The target is single-stranded DNA-binding protein from Eubacteriales.

Target sequence: MINRLNFEGYIEKIIFRNSQVVKFTVVNQVKGKTKKITATLFNRDDLVMLFNSVDNLLGRLVVVMGEIYEQNYKDKKTNEWINTYCVQVDKIVER

Starting minibinder sequence: MLNLKEYSPKQQEIIIELYRMALEKESFEELYREADRAGEREGLTQEDVNELFEVIEILIQSQ

Co-folded model of the target and the binder:
């Protein structure tokens, strides 16, 4: 079974960071439609360099690669469910 | 320093499960994934889940 996502877009912002994980958003726009995903990157031994580089990639055009999963949460201000597609990142290529 | 009284009842239930998972030596990745999944099940906000992420770091460092 294959679960791979390649998503080209701009790293928009970091929404959470500690010593073990960084969550950030990646956005693109195709034909006037904005697409956004949430990326999760764990500070694994084989990903340390990538984990440490995310801040320097803010605002840059990248391809984010990894395993896709869905996560939903409730927006406190609007009280509406927000459906978010997420990727557990194992590679980022700067364009 | 973890003070459970600072968290909502739903967050407290999740923290207890995260603590159990940490004692059973689940990988840190699984703890973060469980916080995401449990937060979704309970209808928590993204900020509430981020607080659980901070708790996970404390739990792992205290091991």
């Amino acid at each position: 079974m294959i679960n791979r996502l390649n998503f080209e877009g701009y790293i928009e912002k970091i929404i959470f960071r500690n010593s073990q994980v960084v969550k950030f958003t990646v956005v693109n726009q195709v034909k006037g439609k904005t697409k956004k995903i949430t990326a999760t990157l764990f500070n694994r031994d084989d990903l340390v360099m990538l984990f440490n580089s995310v801040d320097n990639l803010l605002g840059r055009l990248v391809v984010v690669m990894g395993e896709i999963y869905e996560q939903n949460y409730k927006d406190k201000k609007t009280n509406e469910w927000i459906n978010t597609y997420c990727v557990q990142v194992d590679k980022i290529v700067e364009r | 320093m973890l003070n459970l009284k600072e968290y909502s009842p739903k967050q407290q239930e999740i923290i207890i499960e995260l603590y159990r998972m940490a004692l059973e030596k689940e990988s840190f990745e699984e703890l973060y994934r469980e916080a995401d999944r449990a937060g979704e099940r309970e209808g928590l906000t993204q900020e509430d889940v981020n607080e659980l992420f901070e708790v996970i770091e404390i739990l792992i460092q205290s091991q």

All structures and binding changes described here are computational predictions, not experimental observations.

## Mutant 1: Y32L

Y32, on the binder's second helix, hydrogen-bonds to target N18 and Q20 and rests against Q20, V21 and F42. With leucine in its place, the mutant underperforms in silico, and the starting design remains the baseline. The model cannot place this mutant reliably, so loss of the ring and hydroxyl is only a tentative explanation.

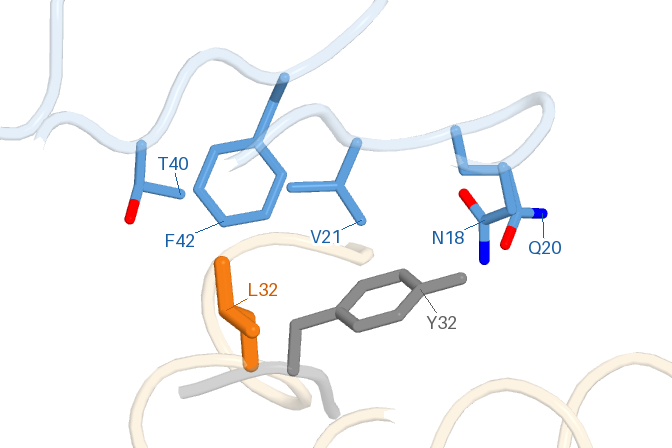
Y32L laid onto the starting design's pose, with the old side chain gray, the new one orange, and target N18, Q20, V21, T40 and F42 blue. Each close-up shows one of several predicted models, with close polar atoms joined by dashes; the discussion ignores those that don't recur across predictions.

## Mutant 2: D36E

Binder D36, also on helix 2, forms a salt bridge with target K23 and a hydrogen bond with Q71. Glutamate adds one carbon to its reach, and predicted affinity is far higher. E36 keeps the salt bridge and still touches Q71, though without the hydrogen bond.

Elsewhere, binder E40 gains contact with target W81 and binder Q46 bonds to target Q71, while binder F53 leaves target V21. The longer side chain may hold the charge pair while letting its neighbors settle more comfortably. D36E enters the baseline.

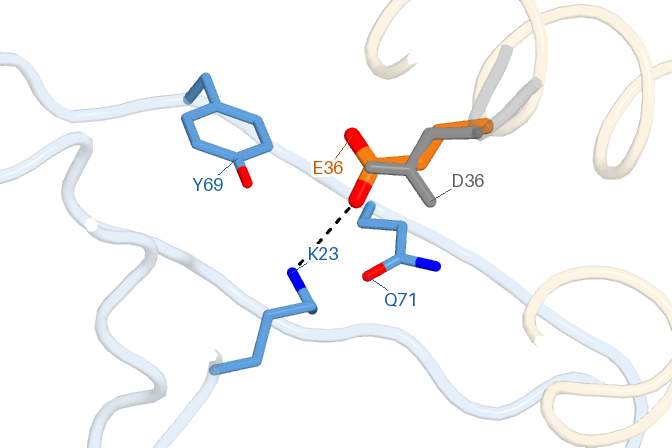
D36E beside target K23, Y69 and Q71.

## Mutant 3: E13R

This change reverses a charge on binder helix 1, where E13 has no lasting contact with the target. The mutant scores above the baseline. R13 makes no consistent contact either, so the interface does not explain the gain. E13R is carried forward alongside D36E.

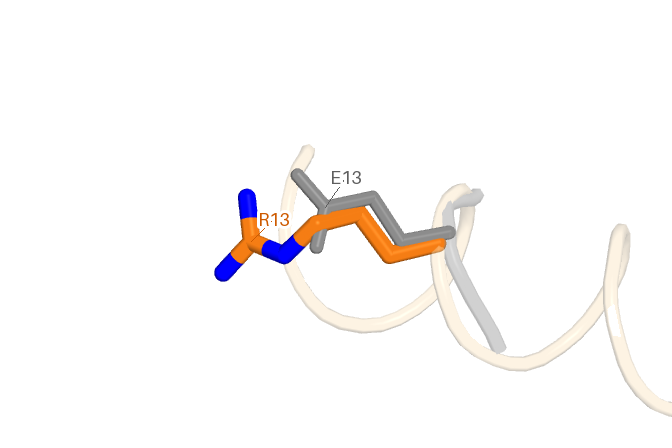
E13R, with no target residue near enough to draw.

## Mutant 4: I60F

On binder helix 3, I60 lies against target Q20. Replacing it with phenylalanine is predicted to be damaging. The ring only grazes Q20, and other contacts disappear, including a hydrogen bond that the current baseline makes from E36 to target Y69. The bulkier shape probably fits this spot less well, and I60 stays.

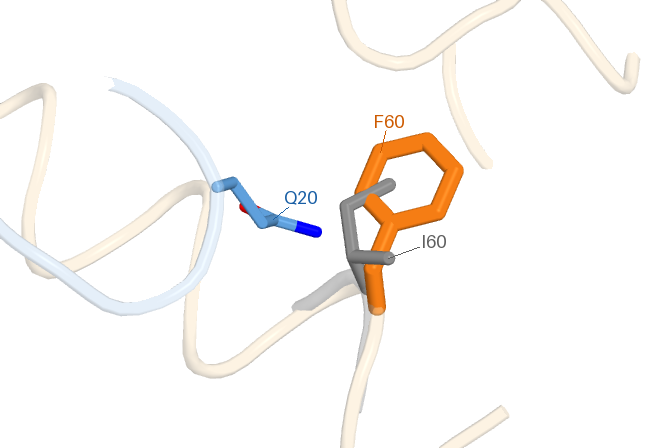
I60F next to target Q20.

## Mutant 5: Y32L

Leucine now replaces Y32 in the D36E/E13R baseline, where the tyrosine still bonds to target N18 and Q20 and touches V21 and F42. Predicted affinity is far lower. L32 keeps the hydrophobic contacts with V21 and F42 but loses N18 and Q20, and binder E57 and I60 also part from Q20. Hydrophobic contact alone seems insufficient here.

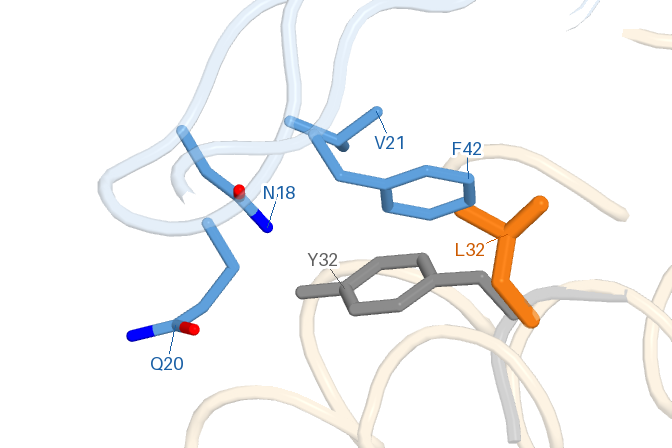
Y32L among target N18, Q20, V21 and F42.

## Mutant 6: E36D

Binder E36 pairs with target K23, hydrogen-bonds to Y69 and leans on Q71. With aspartate restored and R13 still present, the mutant scores far below the baseline. D36 retains the salt bridge and makes a backbone hydrogen bond to Q71, but the Y69 bond goes, as does the bond from binder Q46 to target Q71. Since the charge is identical, reach appears to be what favors E36.

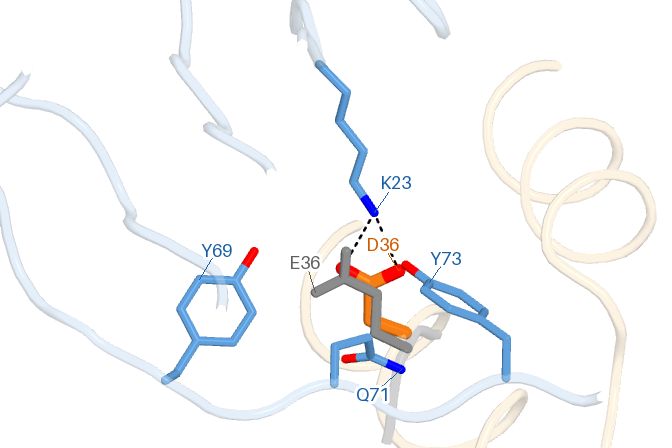
E36D with target K23, Y69, Q71 and Y73.

## Mutant 7: E40Y

Late in binder helix 2, E40 hydrogen-bonds to target N72 and sits against W81. A tyrosine here underperforms in silico by a wide margin. No dependable bound structure emerges, so its contacts are unknown. One possibility is that a large neutral ring cannot reproduce the way glutamate meets N72.

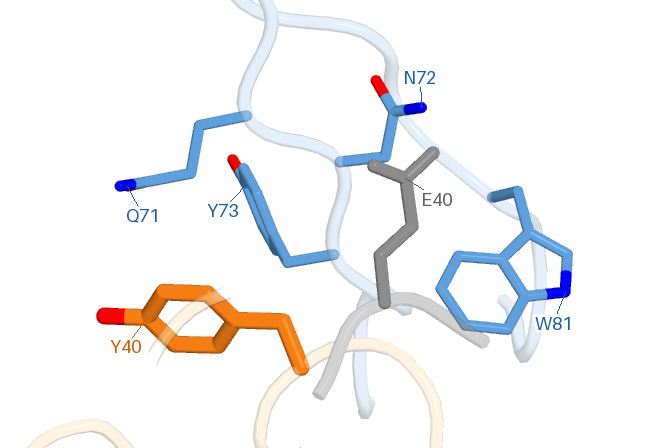
E40Y shown with target Q71, N72, Y73 and W81.

## Mutant 8: V49N

V49, on binder helix 3, only brushes target Q71. Changing it to asparagine lowers predicted affinity. N49 is just as marginal a contact, but the interface shifts elsewhere, and binder Y32 loses its hydrogen bonds to target N18 and Q20. Valine may support the binder's own packing in a way that a polar side chain cannot.

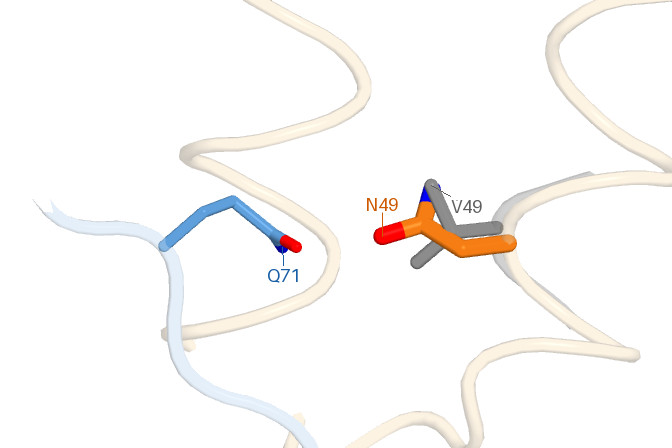
V49N near target Q71.

## Mutant 9: L44E

Binder L44 sits in the loop between helices 2 and 3, where its backbone hydrogen-bonds to the backbone of target K74. The glutamate mutant scores below the baseline. The backbone bond survives, while binder F28 gains target N43 and binder E57 loses target Q20. These distant shifts offer no clear explanation.

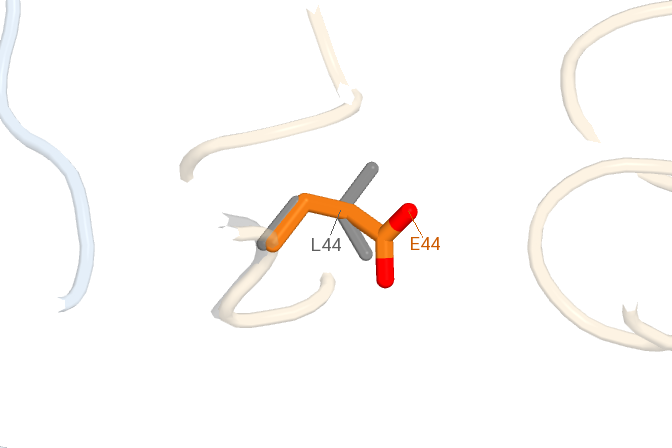
L44E in the binder loop, with no target residue drawn.

## Mutant 10: G43V

In the same binder loop, G43 makes only glancing contact with target K74 and W81. Valine is predicted to be severely damaging. It touches K74 and W81 more fully, yet binder L44 loses its backbone bond to target K74, and binder T45 loses contact with that lysine too. Glycine probably permits a loop shape that a branched residue resists, so added contact comes at the expense of backbone pairing.

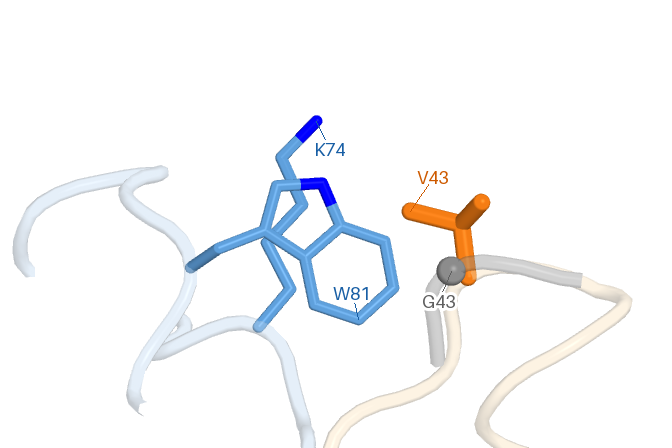
G43V beside target K74 and W81.

## Mutant 11: F53T

The ring of binder F53, on helix 3, rests against target F16 and K23. With threonine there, predicted affinity is much lower. T53 still touches F16 and adds a hydrogen bond to target N18, but it loses K23, and binder Y32 no longer bonds to N18. The new polar contact apparently cannot make up for a broad aromatic surface.

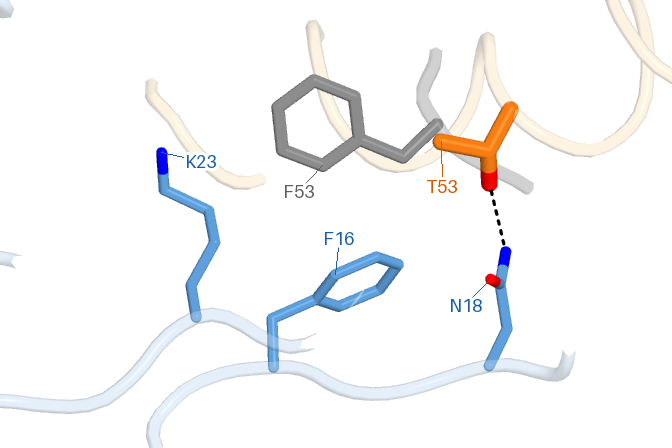
F53T with target F16, N18 and K23.

## Mutant 12: Y32S

Serine keeps a hydroxyl but removes the ring with which binder Y32 spans target N18, Q20, V21 and F42. This mutant falls far below the baseline in silico. S32 touches only F42, and the hydrogen bonds to N18 and Q20 are gone. A hydroxyl seems useful here only on a side chain long enough to deliver it.

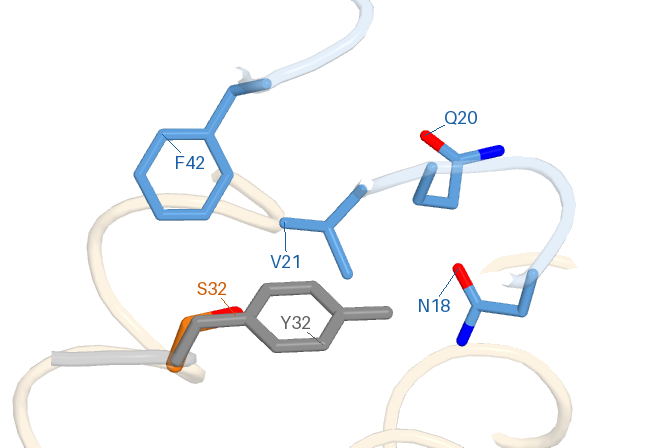
Y32S facing target N18, Q20, V21 and F42.

## Mutant 13: Q46Y

At the start of binder helix 3, Q46 hydrogen-bonds to target Q71 and lies against Y73. Tyrosine is predicted to be tolerated, scoring about level with the baseline. Y46 keeps the Y73 contact without the Q71 bond, suggesting that the bond is dispensable or that the ring compensates for it. The baseline keeps Q46.

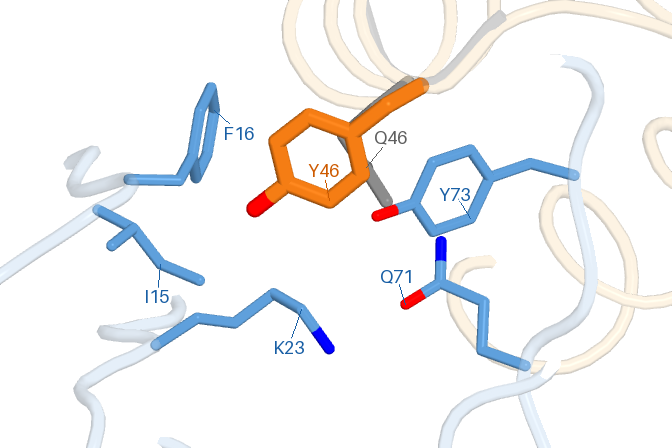
Q46Y with target I15, F16, K23, Q71 and Y73.

## Mutant 14: N50F

Binder N50, one turn further along helix 3, touches target F16. A change to phenylalanine is predicted to be advantageous. F50 reaches across target I15, F16 and K23, and binder E40 gains a hydrogen bond to the backbone of target N72.

Binder Q46 gives up its bond to target Q71, and binder E57 its contact with target Q20. The ring probably outweighs those losses by covering nonpolar surface, which can include the carbon chain of a lysine. The baseline becomes E13R/D36E/N50F.

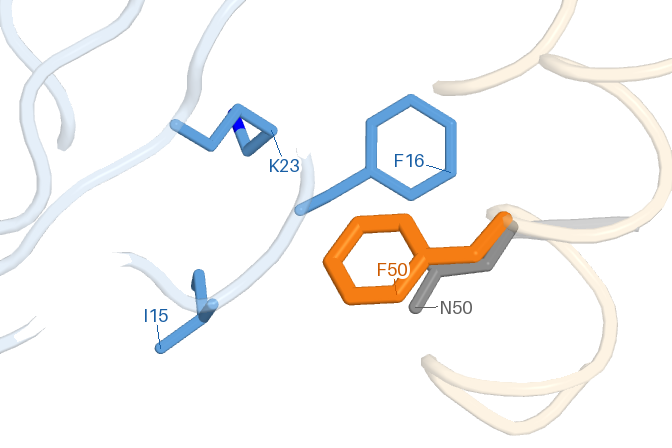
N50F beside target I15, F16 and K23.

## Mutant 15: I56F

I56, on binder helix 3, has only faint contact with target Q20. Enlarging it to phenylalanine sharply lowers predicted affinity. F56 engages Q20 no better, while binder E47 loses a salt bridge to target K76, and binder F28 and F53 lose target R44 and K23, respectively. Such scattered losses suggest that the extra bulk disturbs how the binder's helices sit together.

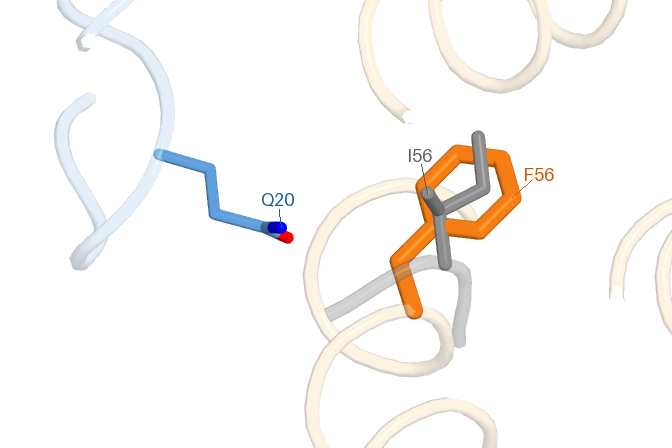
I56F near target Q20.

## Mutant 16: Y32F

This change removes just the hydroxyl from binder Y32, the hydrogen-bond partner of target N18 and Q20. The mutant underperforms in silico. F32 holds on to target V21 and F42 but loses N18 and Q20. Taken with the leucine and serine mutants, this suggests that the position needs ring and hydroxyl together, so Y32 stays.

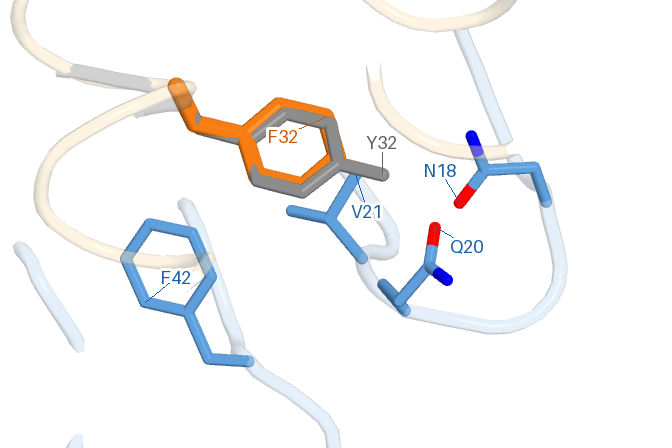
Y32F among target N18, Q20, V21 and F42.

## Mutant 17: F50E

Binder F50 covers target I15, F16 and K23, and glutamate puts a negative charge in its place. The mutant scores below the baseline. E50 touches only F16 and forms no salt bridge with K23. Like the original asparagine, it probably offers too little nonpolar surface for this patch.

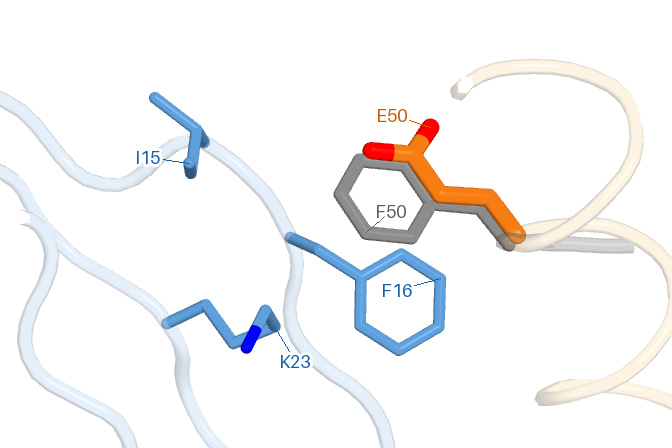
F50E with target I15, F16 and K23.

## Mutant 18: E29K

E29, on binder helix 2, lies against target F42 and forms a salt bridge with target R44. Switching to lysine is predicted to be strongly damaging. K29 keeps the F42 contact but loses R44, as does the neighboring binder residue F28. The likely cause is that an attractive charge pair becomes a repulsive one, and E29 is retained.

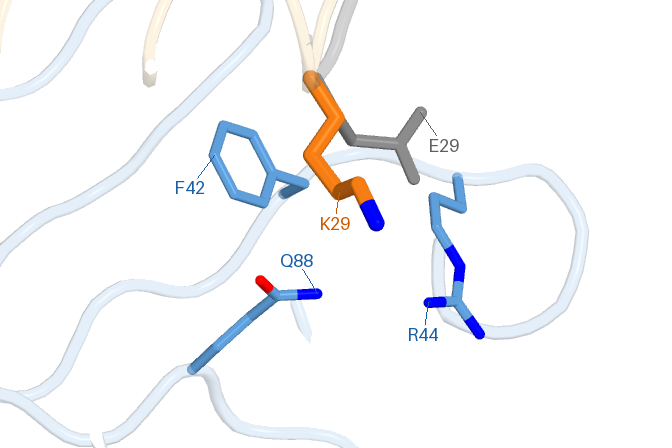
E29K beside target F42, R44 and Q88.

## What this target wants from a binder

The best design is E13R/D36E/N50F, with a confidently modelled interface and far higher predicted affinity than the starting design.

Final sequence: MLNLKEYSPKQQRIIIELYRMALEKESFEELYREAERAGEREGLTQEDVFELFEVIEILIQSQ

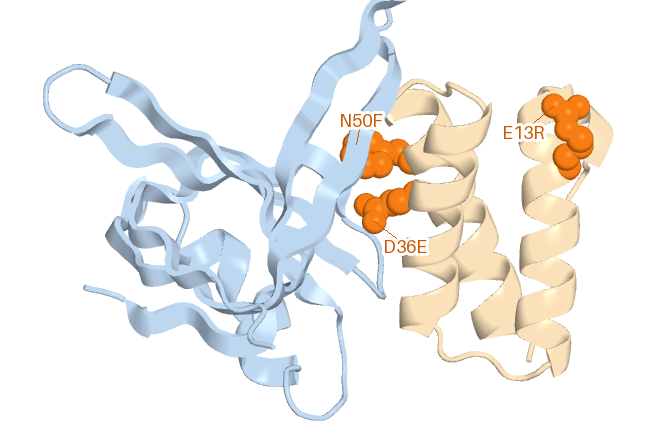
The final complex, with the target pale blue, the binder pale orange, and the side chains changed by E13R/D36E/N50F as orange spheres.

On binder helix 2, the predictions favor tyrosine at 32, whose ring meets target V21 and F42 while its hydroxyl reaches N18 and Q20. They also favor glutamates around it: at 29 for target R44, at 36 for target K23 and Y69, and at 40 for target N72 and W81. Length matters as well as charge, since aspartate at 36 scores far lower.

On helix 3, they favor phenylalanines at 50 and 53 over target F16 and K23, while position 46 accepts glutamine or tyrosine. The connecting loop does best with G43 and L44, its backbone paired with target K74. Away from the interface, arginine is preferred to glutamate at binder position 13, for reasons the contacts do not reveal. Binder F28 and E57 also engage the target in the model, but no mutant tests them.

The predictions argue against a positive charge facing target R44, smaller replacements for the aromatics at binder positions 32, 50 and 53, and polar replacements for binder L44 or V49. Extra bulk is favored selectively: a ring is predicted to help at binder position 50, where it finds nonpolar target surface, but rings at 40, 56 and 60, and valine at 43, are all predicted to weaken binding.